Scientist: The target is a Lin0512 family protein from Halomonas: MAEKRLILAMGSGHAGLHEGYTQAARHAVHDALSHSSLALFQSLKLDERQARTEVTIGVQQPDSIDEQAIISEFATGEVSVTVRHGGLDVQETDGSPSRLVAAAAVAVFLTT
The starting binder is a nanobody: EVQLVESGGGLVQAGGSLRLSCAASGRTLSKFAVGWFRQAPGKERTFVARIKARGDHTYYADSVKGRFTISRDNAKNTVYLQMNSLKPEDTAIYYCAAIGGRLLVEEYDYWGQGTQVTVSS

Structure prediction before any mutation:
């Protein structure tokens, strides 16, 4: 089996306190893949259904992430999600949090 | 080039069940993620459920978890929404939609015309 990493992309996302870390993570995944990453699949005629995607999410409260929601942001392919401590929430001048932030690293693999 | 046709809507009493069908023509649905959406009168269209292209993952809005089940029958080129324990607030036009040719779920490419579901109290 010859599996090669086709894409490694990074992104960030944010959400309001009431929206939660999962929403910030959804934004981060879309940010990571919003650029030419999807165009590569189209220009090379690659079958995205055969992709295996590894998503790593960093947030200040890892246990708050709904991993199934993150997986559901992908239309096809095999997806695994790992959540770790990370991100850097935005704070008000008094130190209280005002926006939740997620970092995402997305690696996409195809078998040749 | 994909045409989607919903069916199975109707009038049902609260607590009842309906099964909606989304039949496709033109291309096979096995290559698409399929979602169900609904629009109540005077409201914005909202997400109900989604099944991935290979049928290996389903996802539901919180308001329908445990009551609705999305499934796929590739031999019939059809996706279903089984709706149990229906409530008056489930009253809406239900639309199916399909997206393919990309890794992420974004704007859906194809939409059906909708089927009315009315739940009476």
């Amino acid at each position: 089996m010859a599996e090669k990493r086709l894409i490694l992309a990074m992104g960030s996302g944010h959400a309001g306190l009431h929206e939660g870390y999962t929403q910030a993570a959804r934004h981060a995944v879309h940010d990571a893949l919003s650029h030419s990453s999807l165009a590569l699949f189209q220009s090379l005629k690659l079958d995205e259904r055969q992709a295996r995607t590894e998503v790593t999410i960093g947030v200040q409260q890892p246990d708050s992430i709904d991993e199934q929601a993150i997986i559901s942001e992908f239309a096809t392919g095999e997806v695994s999600v790992t959540v770790r401590h990370g991100g850097l929430d935005v704070q008000e001048t008094d130190g209280s949090p005002s926006r939740l932030v997620a970092a995402a690293a997305v690696a996409v693999f195809l078998t040749t | 080039e994909v045409q989607l046709v919903e069916s199975g809507g109707g009038l049902v009493q609260a607590g009842g069940s309906l099964r909606l069908s989304c039949a496709a023509s033109g291309r096979t649905l096995s290559k698409f993620a399929v979602g169900w959406f609904r629009q109540a009168p005077g409201k914005e269209r909202t997400f109900v459920a989604r099944i991935k292209a290979r049928g290996d993952h389903t996802y539901y809005a919180d308001s329908v978890k445990g009551r609705f089940t999305i499934s796929r029958d590739n031999a019939k080129n059809t996706v279903y929404l089984q709706m149990n324990s229906l409530k008056p607030e489930d009253t809406a036009i239900y639309y199916c939609a399909a997206i393919g040719g990309r890794l992420l779920v974004e704007e859906y490419d194809y939409w059906g015309q909708g089927t009315q579901v009315t739940v009476s109290s």
Both are numbered sequentially along the chain. Where do they meet?

Colleague: The binder's CDR2 lies against the target helix carrying Q68 to E73 and the following loop, F74 to G77. CDR3 reaches target H30, L33, E48 and F74, while CDR1 touches target R49 and A75. All structures and binding effects here are calculated and await experimental testing.

Scientist: Is the binder variant with H57->Y and E106->D predicted to strengthen or weaken binding?

Colleague: Predicted to weaken it. In CDR2, H57 hydrogen-bonds to target Q68; tyrosine bonds to its backbone instead, still resting on I71 and S72. In CDR3, E106 has no stable partner, and aspartate only grazes target H30. Binder V105 loses contact with target F74, which may contribute. The start remains the working design.

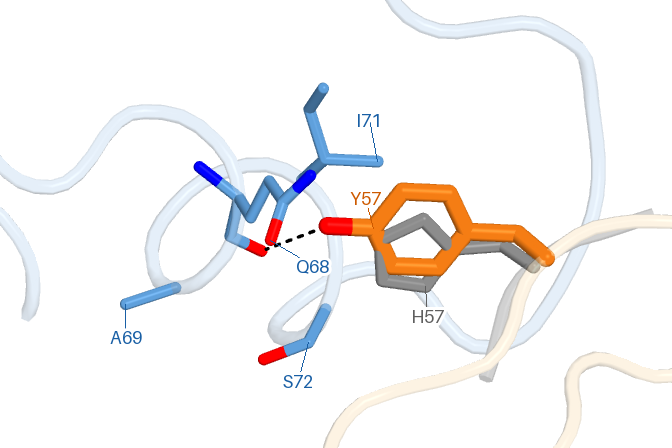
H57->Y beside target Q68, I71 and S72, with the old side chain gray, the new one orange and target residues blue. Throughout, dashed lines are the polar contacts of just the one model drawn; some don't hold up in repeat predictions, and the text doesn't count them.

Scientist: Does binding survive Y59->D with V105->H intact?

Colleague: No, predicted binding weakens greatly, with no reliable placement of the binder. In CDR2, Y59 hydrogen-bonds to target R26 and covers Q68, A69 and S72. In CDR3, V105 nestles against target E73, F74 and A75. Both replacements are more polar and differently shaped, so either could spoil the fit.

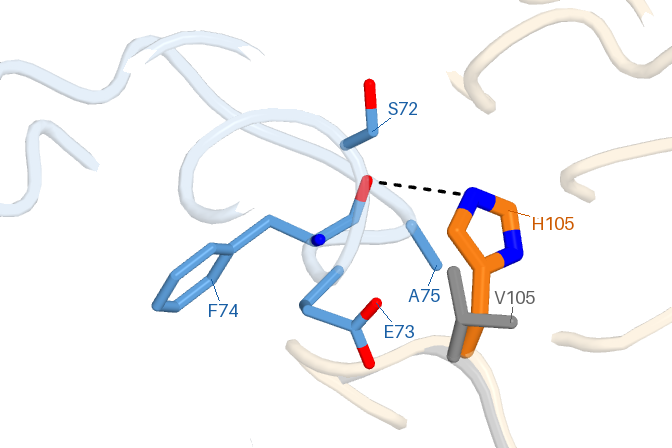
V105->H near target E73, F74 and A75.

Scientist: Do H57->S and R102->K leave binding intact?

Colleague: No, they are predicted to impair it. Serine appears too short to keep the histidine's hold on target Q68, I71 and S72. At CDR3 position 102, a backbone hydrogen bond to target E48 gives way to lysine resting on L38. Either loss could matter.

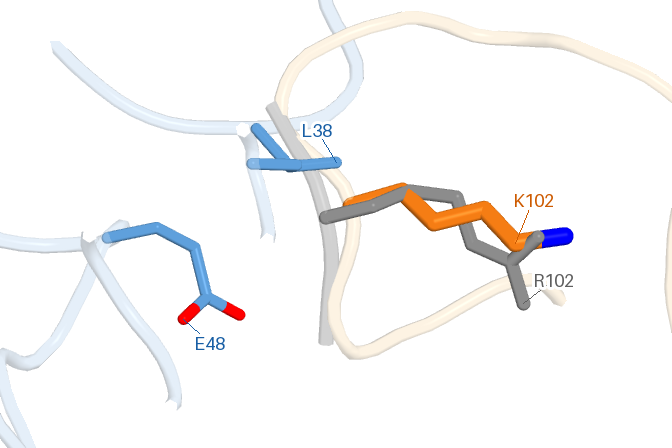
R102->K with target L38 and E48.

Scientist: True or false: A33->F with R102->T makes a weaker binder.

Colleague: True, it is predicted to be much weaker, and its position is uncertain. Binder A33, in CDR1, sits against target A75, perhaps leaving no room for a ring. Branched threonine might also disturb the backbone bond from R102 to target E48.

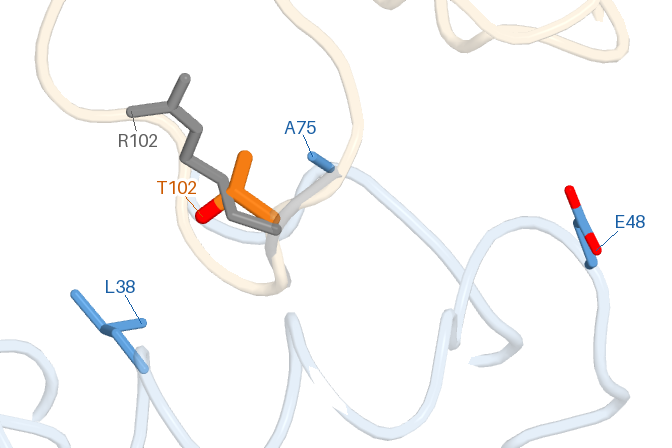
R102->T with target L38, E48 and A75.

Scientist: Characterise the effect of R50->T with K52->R.

Colleague: Favourable: predicted binding improves, and this becomes the working design. Both lie in CDR2. Threonine gives up R50's hydrogen bonds to target S72. Where K52 bonds to the target backbone at G77, arginine bonds at F74, T76 and G77, plausibly because its broad guanidinium group can serve several carbonyls. Binder Y59 also trades its bond to target R26 for contact with D66. Neither mutation is tested alone.

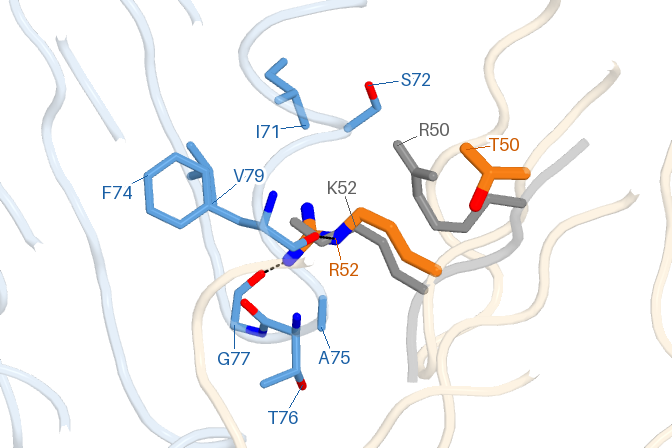
K52->R and R50->T beside target S72, F74, T76 and G77.

Scientist: Should R102->Y with L103->W strengthen or weaken binding?

Colleague: They are predicted to weaken it sharply. Binder L103 touches target F74 and V108 and makes a backbone hydrogen bond with A75. Tyrosine 102 takes over that bond and the V108 contact, dropping its own bond to E48, while tryptophan shifts toward target L33 and L38. CDR3 seems to rearrange around the larger rings, so new contacts need not mean a better fit.

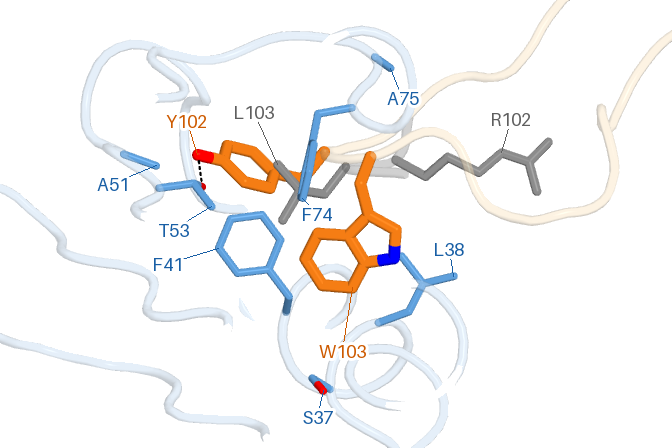
L103->W and R102->Y among target L38, F41, T53, F74 and A75.

Scientist: Does binding survive R52->G with R54->G?

Colleague: No, predicted binding falls steeply, and no dependable arrangement emerges. Binder R54, also in CDR2, only brushes target T76, so losing R52's bonds to the target loop is the likelier cause. The glycines may also loosen CDR2.

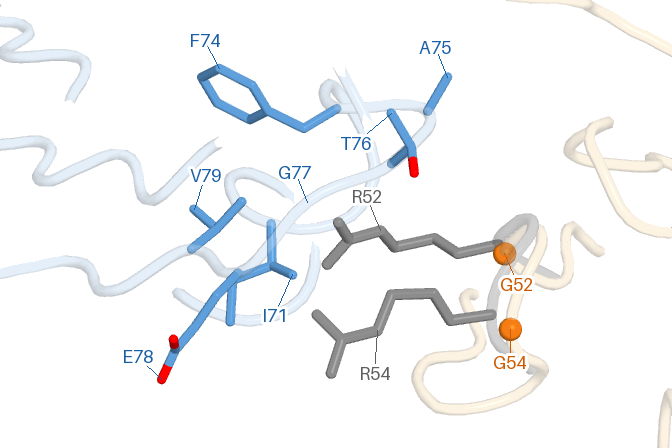
R52->G and R54->G, overlaid on the earlier design's pose, near target F74, T76 and G77.

Scientist: Do L104->Y and V105->G leave binding intact?

Colleague: No, they are predicted to impair it severely. In CDR3, L104 rests on target H30, L33 and F74, and tyrosine adds V29, L38 and E73. Glycine, however, loses valine's packing and its backbone bond with target E73. That may outweigh the gains, which include a bond from binder E106 to target H30.

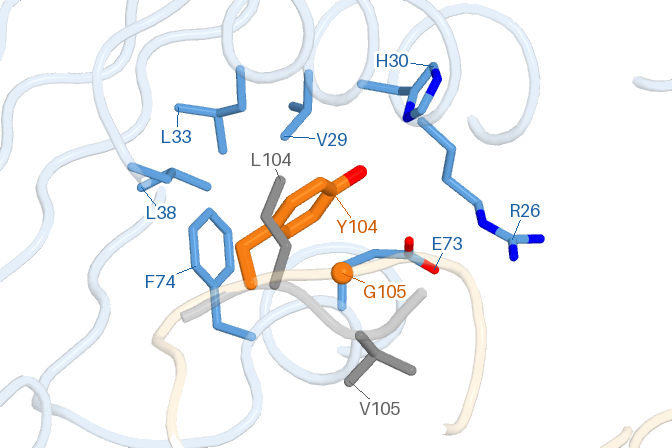
L104->Y and V105->G with target H30, L33, E73 and F74.

Scientist: True or false: R54->H with R102->K makes a weaker binder.

Colleague: False, it is predicted to bind more strongly and becomes the working design. Histidine lies along target T76, G77 and E78, where arginine hardly reaches T76. Lysine loses the backbone bond to target E48 and makes only glancing contact. Since R102->K also appears in an earlier, weaker variant, the histidine's packing is the likelier benefit, though that is an inference.

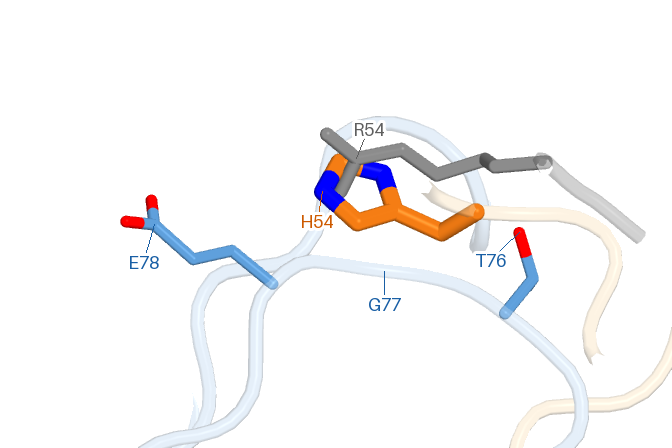
R54->H against target T76, G77 and E78.

Scientist: How would you characterise A33->K with Y59->P?

Colleague: Very unfavourable: predicted binding suffers, and the binder cannot be placed reliably. Lysine puts a long, charged chain where alanine meets target A75. Proline removes the ring covering the target helix and Y59's present hydrogen bond to target D66, and may distort the binder's strand.

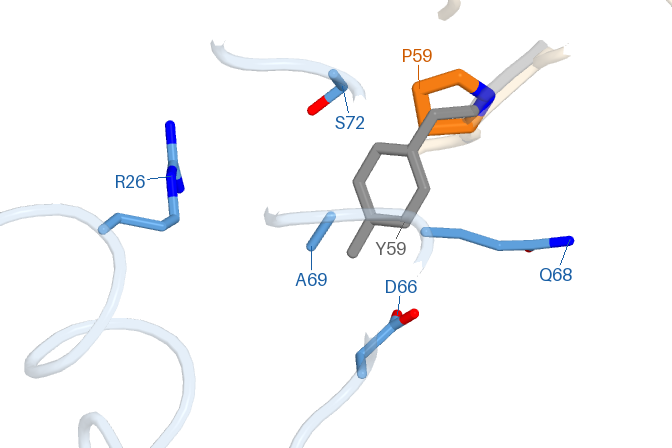
Y59->P near target D66, Q68, A69 and S72.

Scientist: Is A33->M with Y59->T expected to strengthen or weaken binding?

Colleague: Expected to weaken it greatly. Methionine reaches target S72 as well as A75, but neighbouring binder A53 loses its backbone bond with A75, suggesting crowding. Threonine touches target A69 and bonds to S72, yet lacks tyrosine's reach to D66 and Q68.

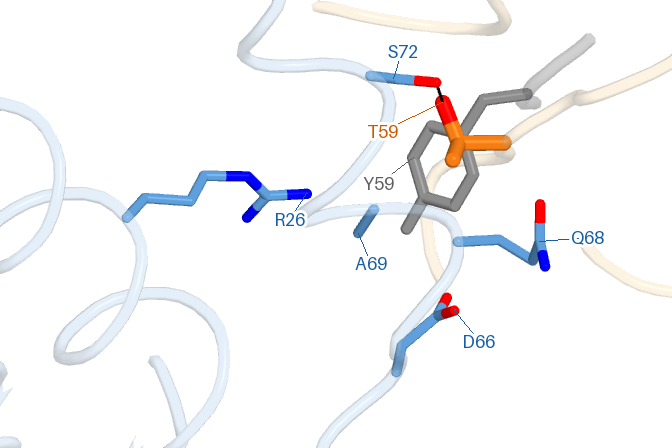
Y59->T near target D66, Q68, A69 and S72.

Scientist: Does binding survive R52->K with Y59->E?

Colleague: No, the prediction is far weaker, with no trustworthy binding geometry. Lysine keeps the charge but probably cannot match arginine's bonds to the target backbone, which now include I71. Glutamate removes the ring and brings negative charge near target D66, which may repel it.

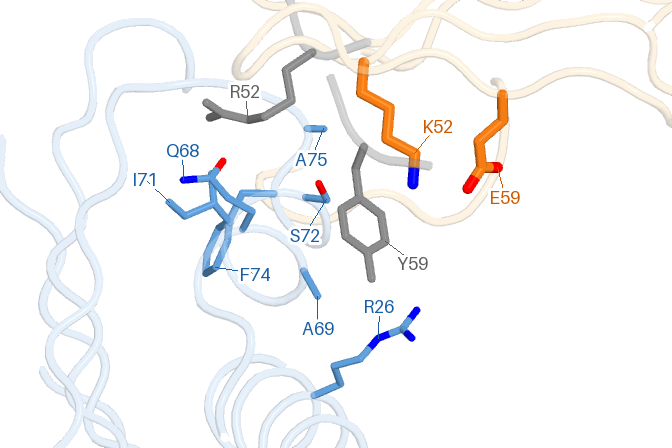
R52->K and Y59->E with target Q68, I71, S72 and F74.

Scientist: Do K31->E and L104->R leave binding intact?

Colleague: No, predicted binding is heavily impaired. Binder K31, in CDR1, lies against the like-charged target R49, but glutamate scarcely touches that residue and forms no salt bridge. Arginine 104 keeps target L33 and L38 while losing H30 and F74, plausibly because charge suits this largely hydrophobic patch poorly.

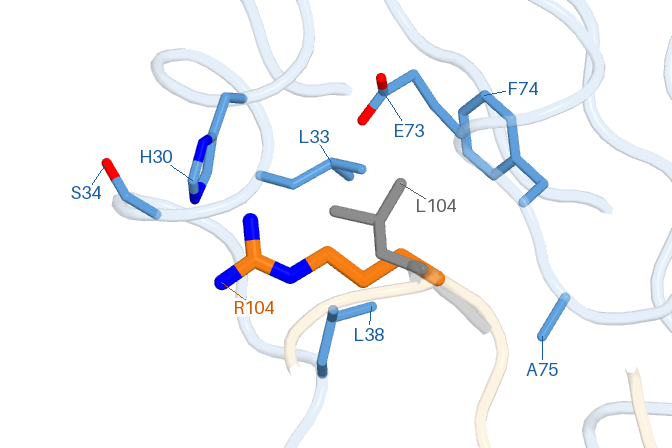
L104->R with target H30, L33, L38 and F74.

Scientist: True or false: R52->Y with G101->I makes a weaker binder.

Colleague: True, it is predicted to be far weaker, with its placement unresolved. Tyrosine cannot offer arginine's spread of hydrogen-bond donors. In CDR3, G101 bonds through its backbone to target E48, possibly in a conformation that isoleucine resists.

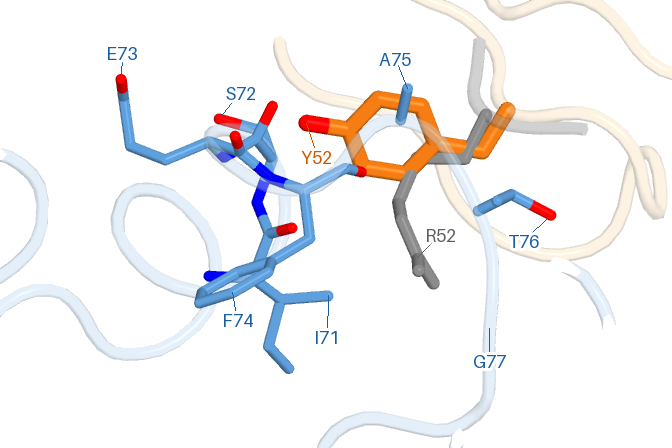
R52->Y, overlaid on the earlier design's pose, near target I71, F74, T76 and G77.

Scientist: Characterise the effect of L103->E with V105->Y.

Colleague: Strongly unfavourable: predicted binding drops, leaving no convincing complex. Glutamate would put charge where leucine meets target F74 and V108, close to acidic E48. Tyrosine may be too bulky for valine's place against target E73 to A75.

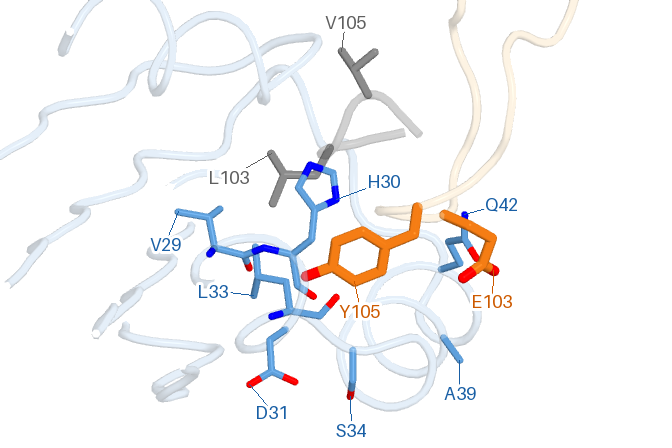
V105->Y and L103->E, overlaid on the earlier design's pose, with target V29, H30, L33 and S34.

Scientist: Is Y59->V with L103->W predicted to strengthen or weaken binding?

Colleague: Predicted to weaken it markedly, again without a settled position. Valine lacks tyrosine's length and the hydroxyl for target D66. Tryptophan may overfill leucine's space beside target F74, consistent with its earlier displacement.

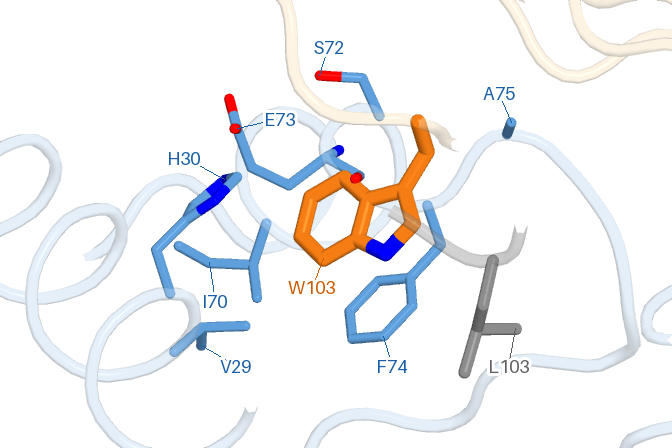
L103->W, overlaid on the earlier design's pose, near target H30, E73, F74 and A75.

Scientist: Which design comes out best overall?

Colleague: The one carrying R50->T, K52->R, R54->H and R102->K: EVQLVESGGGLVQAGGSLRLSCAASGRTLSKFAVGWFRQAPGKERTFVATIRAHGDHTYYADSVKGRFTISRDNAKNTVYLQMNSLKPEDTAIYYCAAIGGKLLVEEYDYWGQGTQVTVSS
It is predicted to bind better than the start, with moderate confidence in its interface, which includes a salt bridge from framework K65 to target D66.

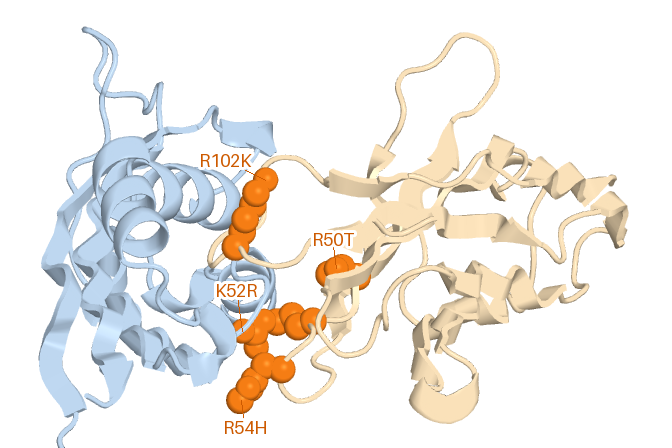
The whole final complex, with the target pale blue, the binder pale orange and side chains that differ from the start as orange spheres.

Scientist: So what does this target want from a binder?

Colleague: The predictions favour arginine at binder position 52 to hydrogen-bond the target backbone from I71 to G77, with H54 resting alongside. They favour H57 and Y59, whose rings cover the helix and bond to target Q68 and D66. Around target F74, they favour the moderately sized hydrophobic L103, L104 and V105, with backbone bonds to target A75 and E73. Small residues seem to suit binder positions 33 and 101. The predictions argue against charge or extra bulk at 103 to 105, glycine at 105, and replacing R52 or Y59. Because every variant pairs mutations, each of these preferences remains an inference.